Interviewer: The target is the Ribonuclease P protein component from Neisseria: MQVLQSDINPYGHARLGLVVGKKAAKRANERNYMKRVIREWFRCHKNELPPRDFVVRVKQRFDRSSFTEARRELAQLMLSQKS

The starting antibody Fv, with each chain numbered sequentially, is: VH: EVQLVQSGAEVKKPGASVKVSCKASGYNSLLYKTYWVRQAPGQGLEWIGEIMPGNGEANFNEKFKSRATLTVDTSTSTAYLELSSLRSEDTAVYYCARKNGYYYWGQGTLVTVSS VL: DIQMTQSPSSLSASVGDRVTITCKASQNIGYALAWFQQKPGKAPKGLIYSADLLKSGVPSRFSGSGSGTDFTLTISSLQPEDFATYYCQQRFNNRRTFGQGTKVEIK

A model of the two together, with the target as the first chain:
Amino acid sequence: MQVLQSDINPYGHARLGLVVGKKAAKRANERNYMKRVIREWFRCHKNELPPRDFVVRVKQRFDRSSFTEARRELAQLMLSQKS
Amino acid sequence: EVQLVQSGAEVKKPGASVKVSCKASGYNSLLYKTYWVRQAPGQGLEWIGEIMPGNGEANFNEKFKSRATLTVDTSTSTAYLELSSLRSEDTAVYYCARKNGYYYWGQGTLVTVSS
Amino acid sequence: DIQMTQSPSSLSASVGDRVTITCKASQNIGYALAWFQQKPGKAPKGLIYSADLLKSGVPSRFSGSGSGTDFTLTISSLQPEDFATYYCQQRFNNRRTFGQGTKVEIK
Repeated sequence: MQVLQSDINPYGHARLGLVVGKKAAKRANERNYMKRVIREWFRCHKNELPPRDFVVRVKQRFDRSSFTEARRELAQLMLSQKS
Repeated sequence: EVQLVQSGAEVKKPGASVKVSCKASGYNSLLYKTYWVRQAPGQGLEWIGEIMPGNGEANFNEKFKSRATLTVDTSTSTAYLELSSLRSEDTAVYYCARKNGYYYWGQGTLVTVSS
Repeated sequence: DIQMTQSPSSLSASVGDRVTITCKASQNIGYALAWFQQKPGKAPKGLIYSADLLKSGVPSRFSGSGSGTDFTLTISSLQPEDFATYYCQQRFNNRRTFGQGTKVEIK
């Protein structure tokens, strides 16, 4: 996954955008699963995020068998911040 | 490197107010919430509240909501906790923290409330 | 409110022991759990975030596990510097509830 962040937004809270295209997965149900996983993560962790707009781009398909790895990667990209 | 430096120890009488400062250095303090936590002698950690710098939005533990005020002075990179109507039960070390408390904590400020 | 219950309240262990501390949430919090270490007279220090991710610089003998309501902090081989009090904290909502703490003492 790739995460892009805006500058501080004027809204005072984190906002989420998703990019899950056919390059990541051709089937709609596979894309919808990945979107659902990322949205649920964001709902549970948004209060830990700075007031920026976050765009999460899925480069490779993940599924139920790789869920744990995908969740850990997302958490590191979104929450682990140097300085 | 970020450091959080808190104001010195305070001795107060019941019914008074206290204002604890937490100054950040070395990093853009406008980016992250400031968290406030206290610890009474021999007790565990108790979350008081948090404040978002840019917009001043604060969230509180209901226990403190009526007596606590959180502010940020962005020009000095300093956050403040004010606690009013002090009681002896408010005797504690008060800490500030940033980046969800994972990385940066102040040294603590002892507030003693005694008659 | 989300209540966090730690177990045990205290324990005694020897250097080299495997130590396990548990934390139970009153509702499903997903992976929104952190672990903190505090030594006497010092500010708390973050160890683990998102249930199982070690903060940079934390020794690999520390590990976290669990999701939902049941979480565990494990120290695989206790060292002299690990005698401290450990706290879990839920981060699911904006109320940041701590567990009551677990004191790890030298046997």

Designer: Every structure and binding effect here is a computer prediction, not a measurement.

Interviewer: Is VH Y32F an upgrade over the starting sequence?

Designer: No, it's predicted to be a sideways move. In CDR-H1, tyrosine rests against target Q81, while phenylalanine only grazes target S83. The Q81 contact seems to matter little, and tyrosine stays.

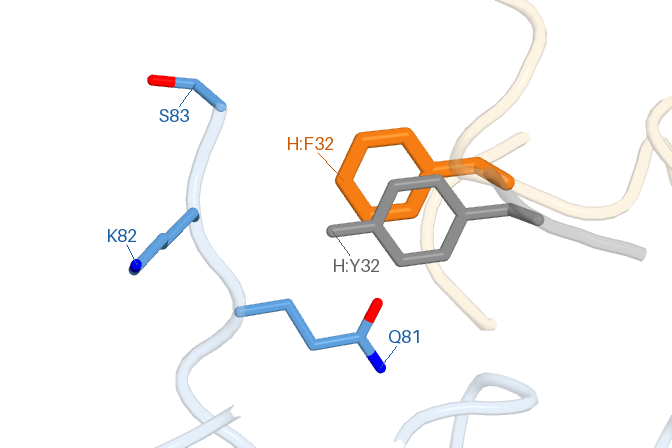
VH Y32F near target Q81, K82 and S83, with the old side chain gray, the new one orange and target residues blue. In every panel, a dashed line is a polar contact in that particular model; the text follows the consensus of the predictions, so the two can differ.

Interviewer: I'm worried VL F92Y might wreck binding. Should I be?

Designer: No, it's predicted to enhance it. This CDR-L3 ring still lies against target C44, but now hydrogen-bonds to target R43, presumably through the added hydroxyl. A backbone hydrogen bond to target N47 also appears. This design becomes the parent sequence.

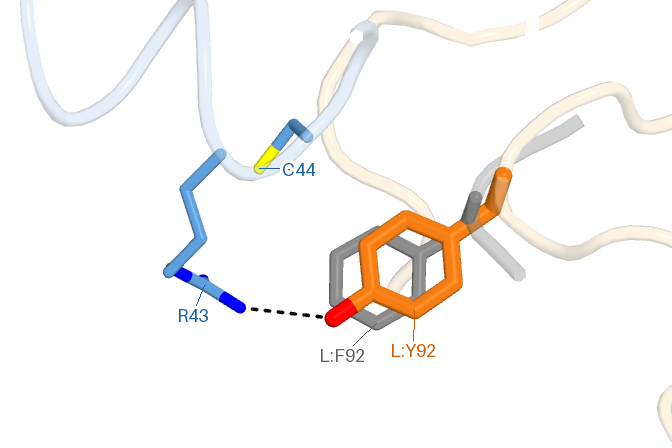
VL F92Y beside target R43 and C44.

Interviewer: If we introduce VH N100Y, VL Y31V and VL S50V, should we expect improvement?

Designer: No, expect a steep decline. In the parent sequence, VH N100 hydrogen-bonds to the target E48 backbone, while VL Y31 and S50 hold target R71. Valine offers neither a ring nor a hydroxyl, but this design has no reliable modelled position, so the cause is uncertain.

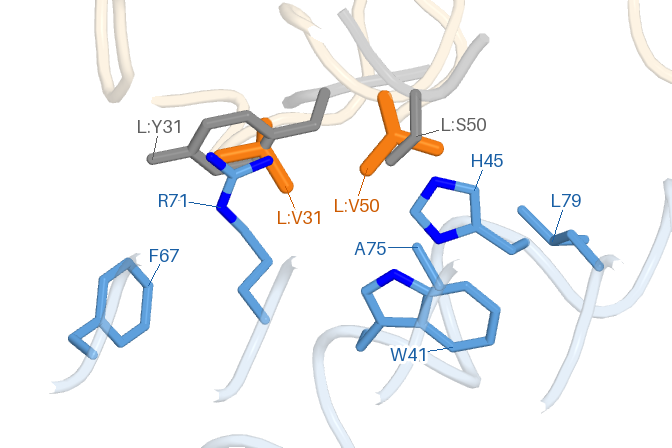
VL S50V and Y31V near target H45, F67 and R71.

Interviewer: Can you tell me whether VL A32G damages the interface?

Designer: Yes, predicted binding suffers badly. This CDR-L1 alanine brushes target C44 and H45. Glycine makes no lasting contact, and VL Y92 loses its hold on target C44 and N47. Removing the methyl may leave a gap or loosen the loop.

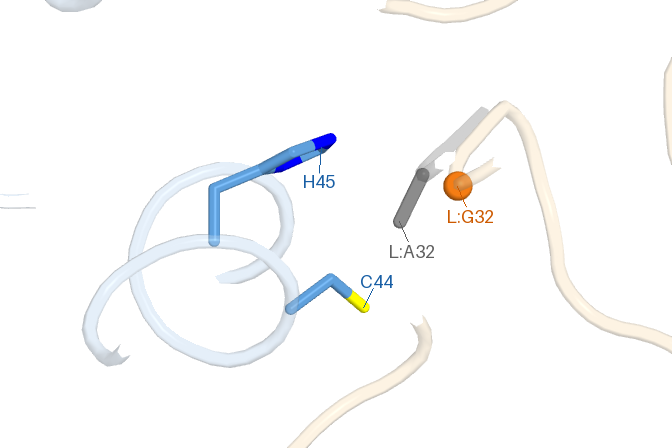
VL A32G beside target C44 and H45.

Interviewer: Weaker or stronger: the binder with VL A32P?

Designer: Stronger, by prediction. Proline nestles against target C44 and H45, which alanine hardly reaches, and a VL S50 hydrogen bond shifts from target R71 to H45. The ring probably fills space and stiffens the loop. The edit joins the parent sequence.

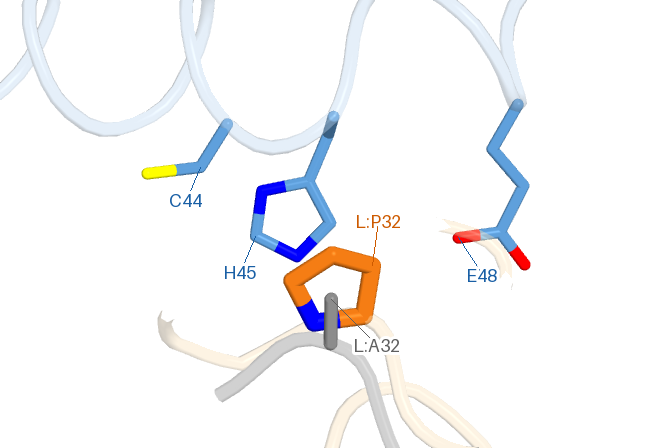
VL A32P near target C44, H45 and E48.

Interviewer: Is VL R96K an upgrade over the parent sequence?

Designer: No, it's modelled as a sideways move. Either long, basic residue at this CDR-L3 position hydrogen-bonds to the target N47 backbone, so they appear interchangeable. Arginine stays.

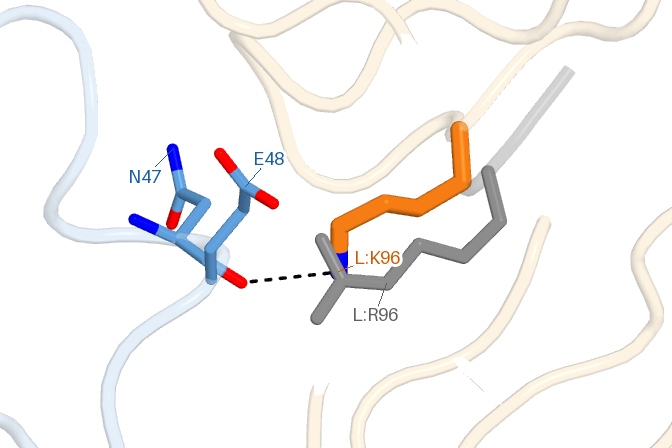
VL R96K beside target N47 and E48.

Interviewer: Should I worry about combining VH Y32F, VH G54S and VL I29P?

Designer: Yes, binding is predicted to worsen sharply. VH F32 gains contact with target P50 and Q81, and VH S54 with target P51, but VL Y92 and R96 lose their hydrogen bonds to target N47. VL P29 makes no stable target contact and might distort CDR-L1, though its effect isn't isolated.

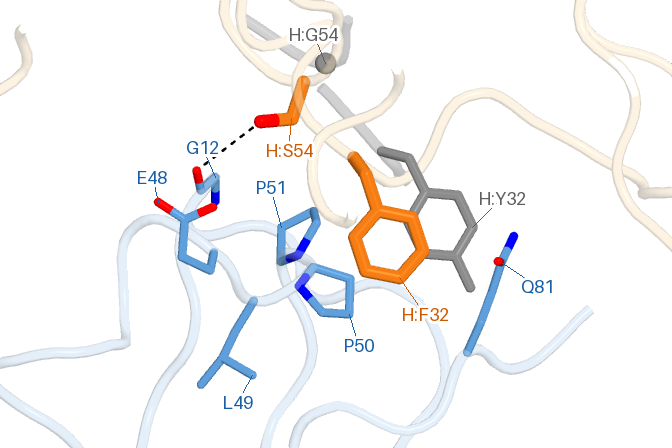
VH Y32F and G54S near target P50, P51 and Q81, with the old binder overlaid on the new pose.

Interviewer: With VH Y32L, VL G30A and VL Y31L, should we expect a better binder?

Designer: No, expect a much poorer one. VL A30 reaches target C44, and VL L31 touches target H45 as well as R71. However, VH L32 loses touch with the target, and VL D52 loses its backbone hydrogen bond to target R72. These contacts don't readily explain so large a drop.

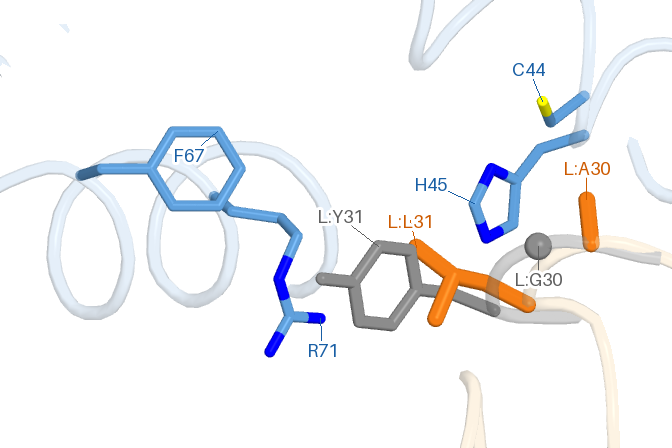
VL Y31L and G30A near target C44, H45 and R71.

Interviewer: Do VH Y32R, VL Y49F and VL D52R together damage the interface?

Designer: Yes, computed binding suffers greatly, and no dependable pose emerges. In the parent sequence, framework residue VL Y49 leans on target L79, and VL D52 in CDR-L2 forms salt bridges with target R71 and R72. An arginine facing those arginines plausibly repels them, though the other edits may contribute.

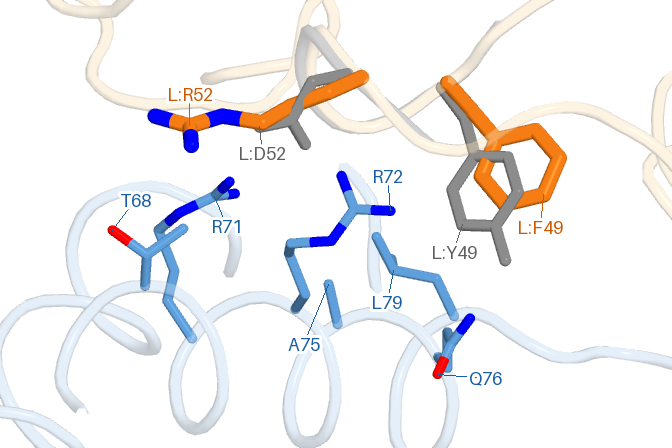
VL Y49F and D52R, overlaid on the earlier design's pose, near target R71, R72 and L79.

Interviewer: Weaker or stronger with VL Y31K?

Designer: Far weaker, by prediction. The CDR-L1 tyrosine lies against target R71, whereas the lysine design can't be placed with confidence. Losing the ring while bringing positive charge toward that arginine is a likely reason.

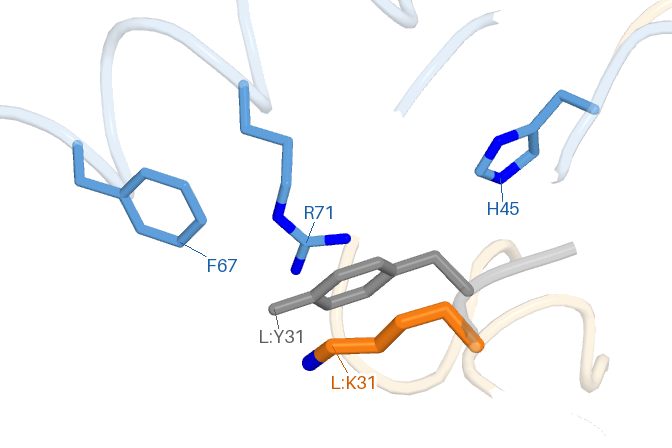
VL Y31K near target H45, F67 and R71.

Interviewer: Is the combination of VH E57K, VL Y31S and VL D52W an upgrade?

Designer: No, it's a large predicted downgrade. VL W52 touches target R72 but can't form aspartate's salt bridges. VL S31 trades contact with target R71 for a hydrogen bond to H45, and VH K57 loses a faint contact with target G12. The loosened hold on the arginines probably matters most.

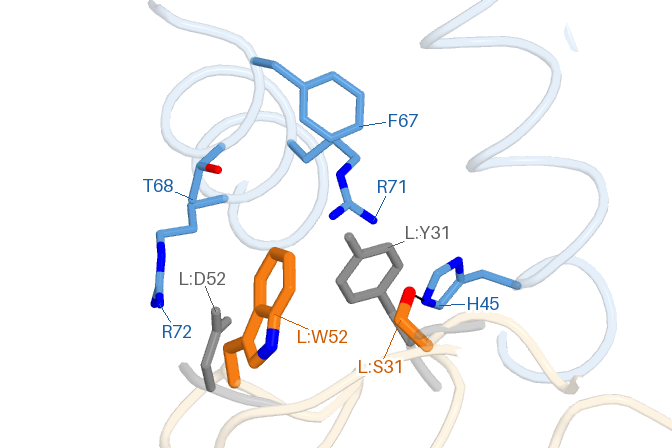
VL D52W and Y31S near target H45, R71 and R72.

Interviewer: I'm worried VL N94T might hurt binding. Should I be?

Designer: No, it seems to leave predicted binding alone. Both small polar residues sit against target N47 from CDR-L3, so asparagine stays.

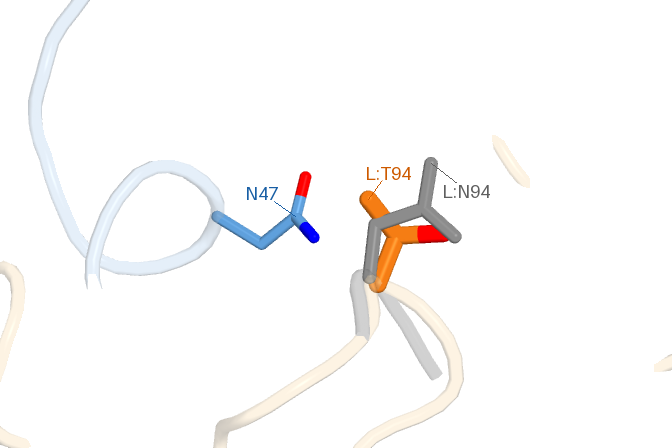
VL N94T beside target N47.

Interviewer: If we introduce VL R91V, N93D and R96Y, should the binder improve?

Designer: Yes, improvement is expected. In CDR-L3, VL V91 gives up a salt bridge to target E48 but still touches it. VL Y96 keeps the hydrogen bond to the target N47 backbone and also rests against that residue, which VL D93, like the asparagine before it, only skims. Elsewhere, VH K33 bonds to the same backbone and VH P53 meets target I8 and P51. All three edits enter the parent sequence.

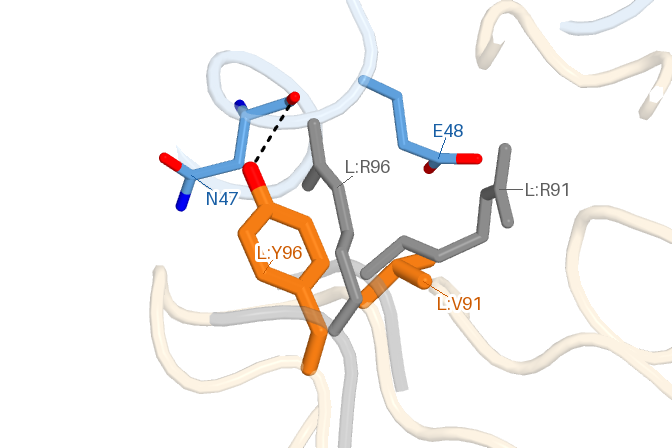
VL R91V and R96Y beside target N47 and E48.

Interviewer: Can you tell me whether VH L30F, VL L53Q and VL N94H harm the interface?

Designer: Yes, modelled binding suffers heavily. VH F30, like leucine, hardly reaches target I8. VL Q53 and H94 add hydrogen bonds to target Q76 and N47 respectively, but VL S50 and D52 lose some of their bonding to target R71 and R72. The new polar contacts apparently don't compensate.

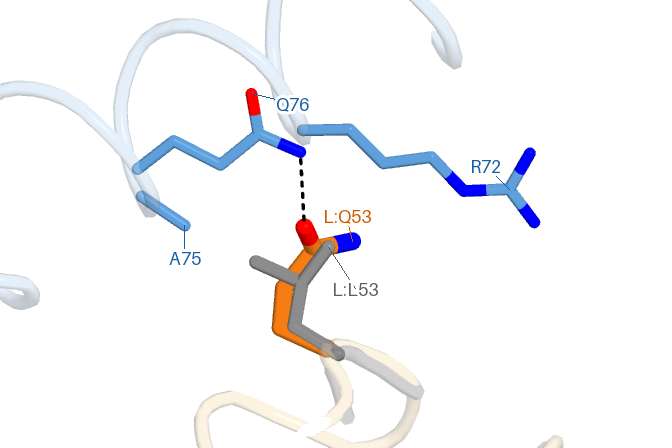
VL L53Q near target R72, A75 and Q76.

Interviewer: Weaker or stronger: the binder with VL Y31G?

Designer: Weaker, as modelled. Glycine gives up the ring's contact with target R71 and merely brushes target H45, while VL S50 loses its backbone hydrogen bond to that arginine. The ring may help position it.

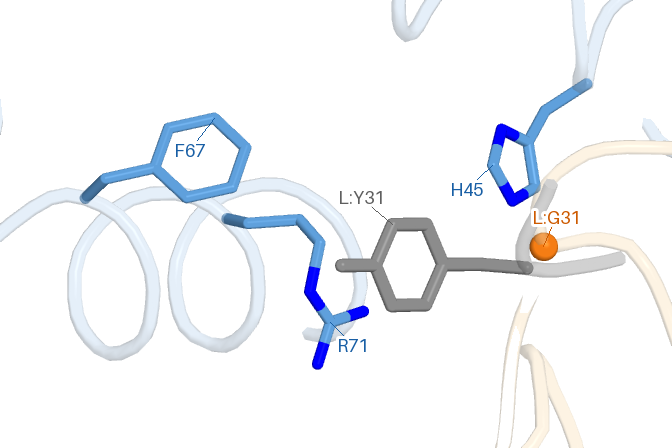
VL Y31G near target H45, F67 and R71.

Interviewer: Is VL S56Q an upgrade?

Designer: No, predicted binding is about the same. Neither residue at this CDR-L2 position keeps contact with the target, which probably explains it. Serine stays.

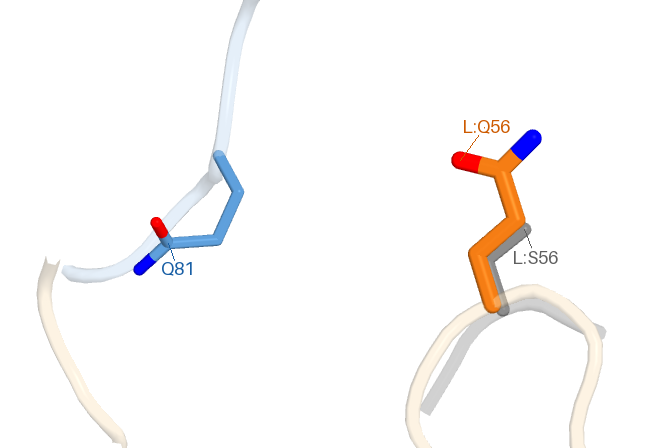
VL S56Q with target Q81.

Interviewer: Should I worry about VL V91Y?

Designer: Yes, binding is predicted to worsen greatly. Tyrosine touches target E48 as valine does, and VL Y96 gains a hydrogen bond there. But VL D52 and Y92 lose backbone hydrogen bonds to target R72 and N47. The rigid, bulky ring may nudge the interface out of alignment.

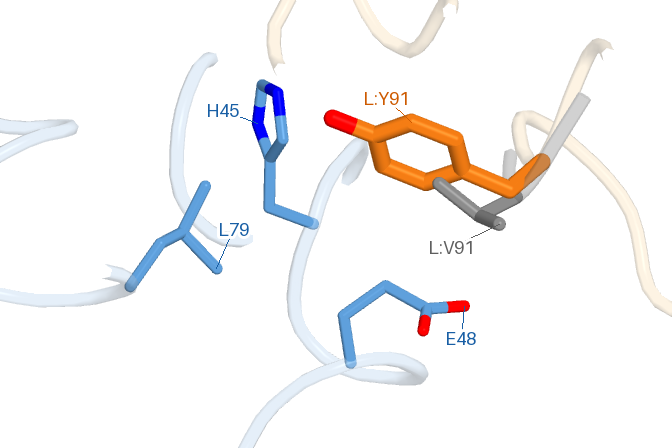
VL V91Y near target H45, E48 and L79.

Interviewer: If we introduce VL Y96R, should we expect improvement?

Designer: No, expect a decline. Arginine keeps the hydrogen bond to the target N47 backbone but loses the ring's snug fit. This reversal suggests that tyrosine contributes to the earlier three-edit gain, and it stays.

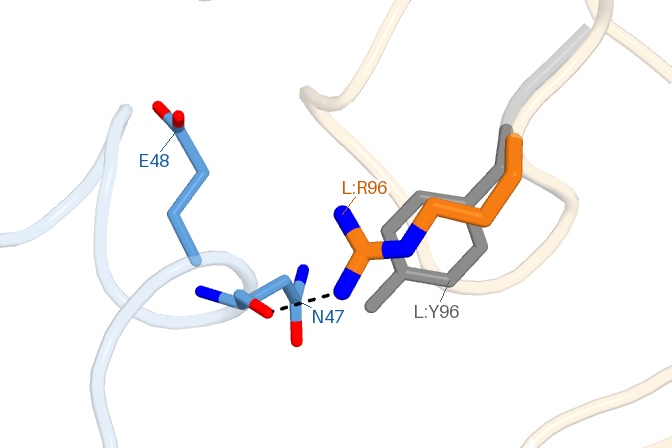
VL Y96R beside target N47 and E48.

Interviewer: Which design is best overall?

Designer: The one carrying VL A32P, R91V, F92Y, N93D and R96Y. It has a confidently modelled interface and is predicted to bind far better than the start: VH: EVQLVQSGAEVKKPGASVKVSCKASGYNSLLYKTYWVRQAPGQGLEWIGEIMPGNGEANFNEKFKSRATLTVDTSTSTAYLELSSLRSEDTAVYYCARKNGYYYWGQGTLVTVSS VL: DIQMTQSPSSLSASVGDRVTITCKASQNIGYPLAWFQQKPGKAPKGLIYSADLLKSGVPSRFSGSGSGTDFTLTISSLQPEDFATYYCQQVYDNRYTFGQGTKVEIK

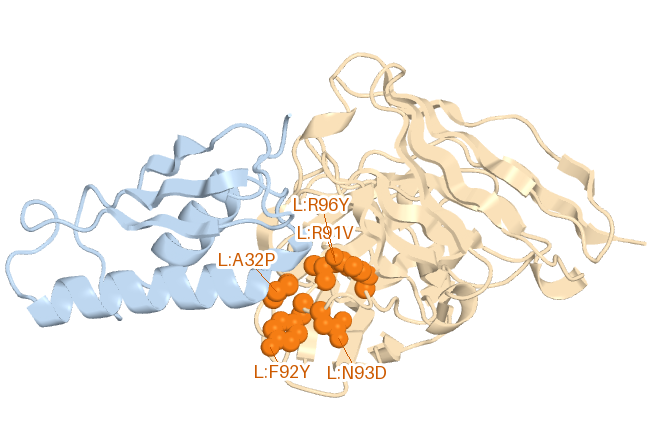
The final complex, with the target pale blue, the binder pale orange and side chains that differ from the start as orange spheres.

Interviewer: What does this target want from a binder?

Designer: The predictions favor a mostly VL grip on two helical patches. Around target R71 and R72, they favor acidic VL D52 and aromatic VL Y31, supported by small, polar VL S50 and hydrophobic VL L53. Of these, only VL Y31 is tested alone.

Along target R43 to E48, they favor proline at VL 32, compact valine over tyrosine at VL 91, and tyrosines at VL 92 and 96 that combine close contact with hydrogen bonding.

They argue against positive charge facing target R71 and R72, glycine at VL 31 or 32, and new contacts gained at the cost of backbone hydrogen bonds to target N47 and R72.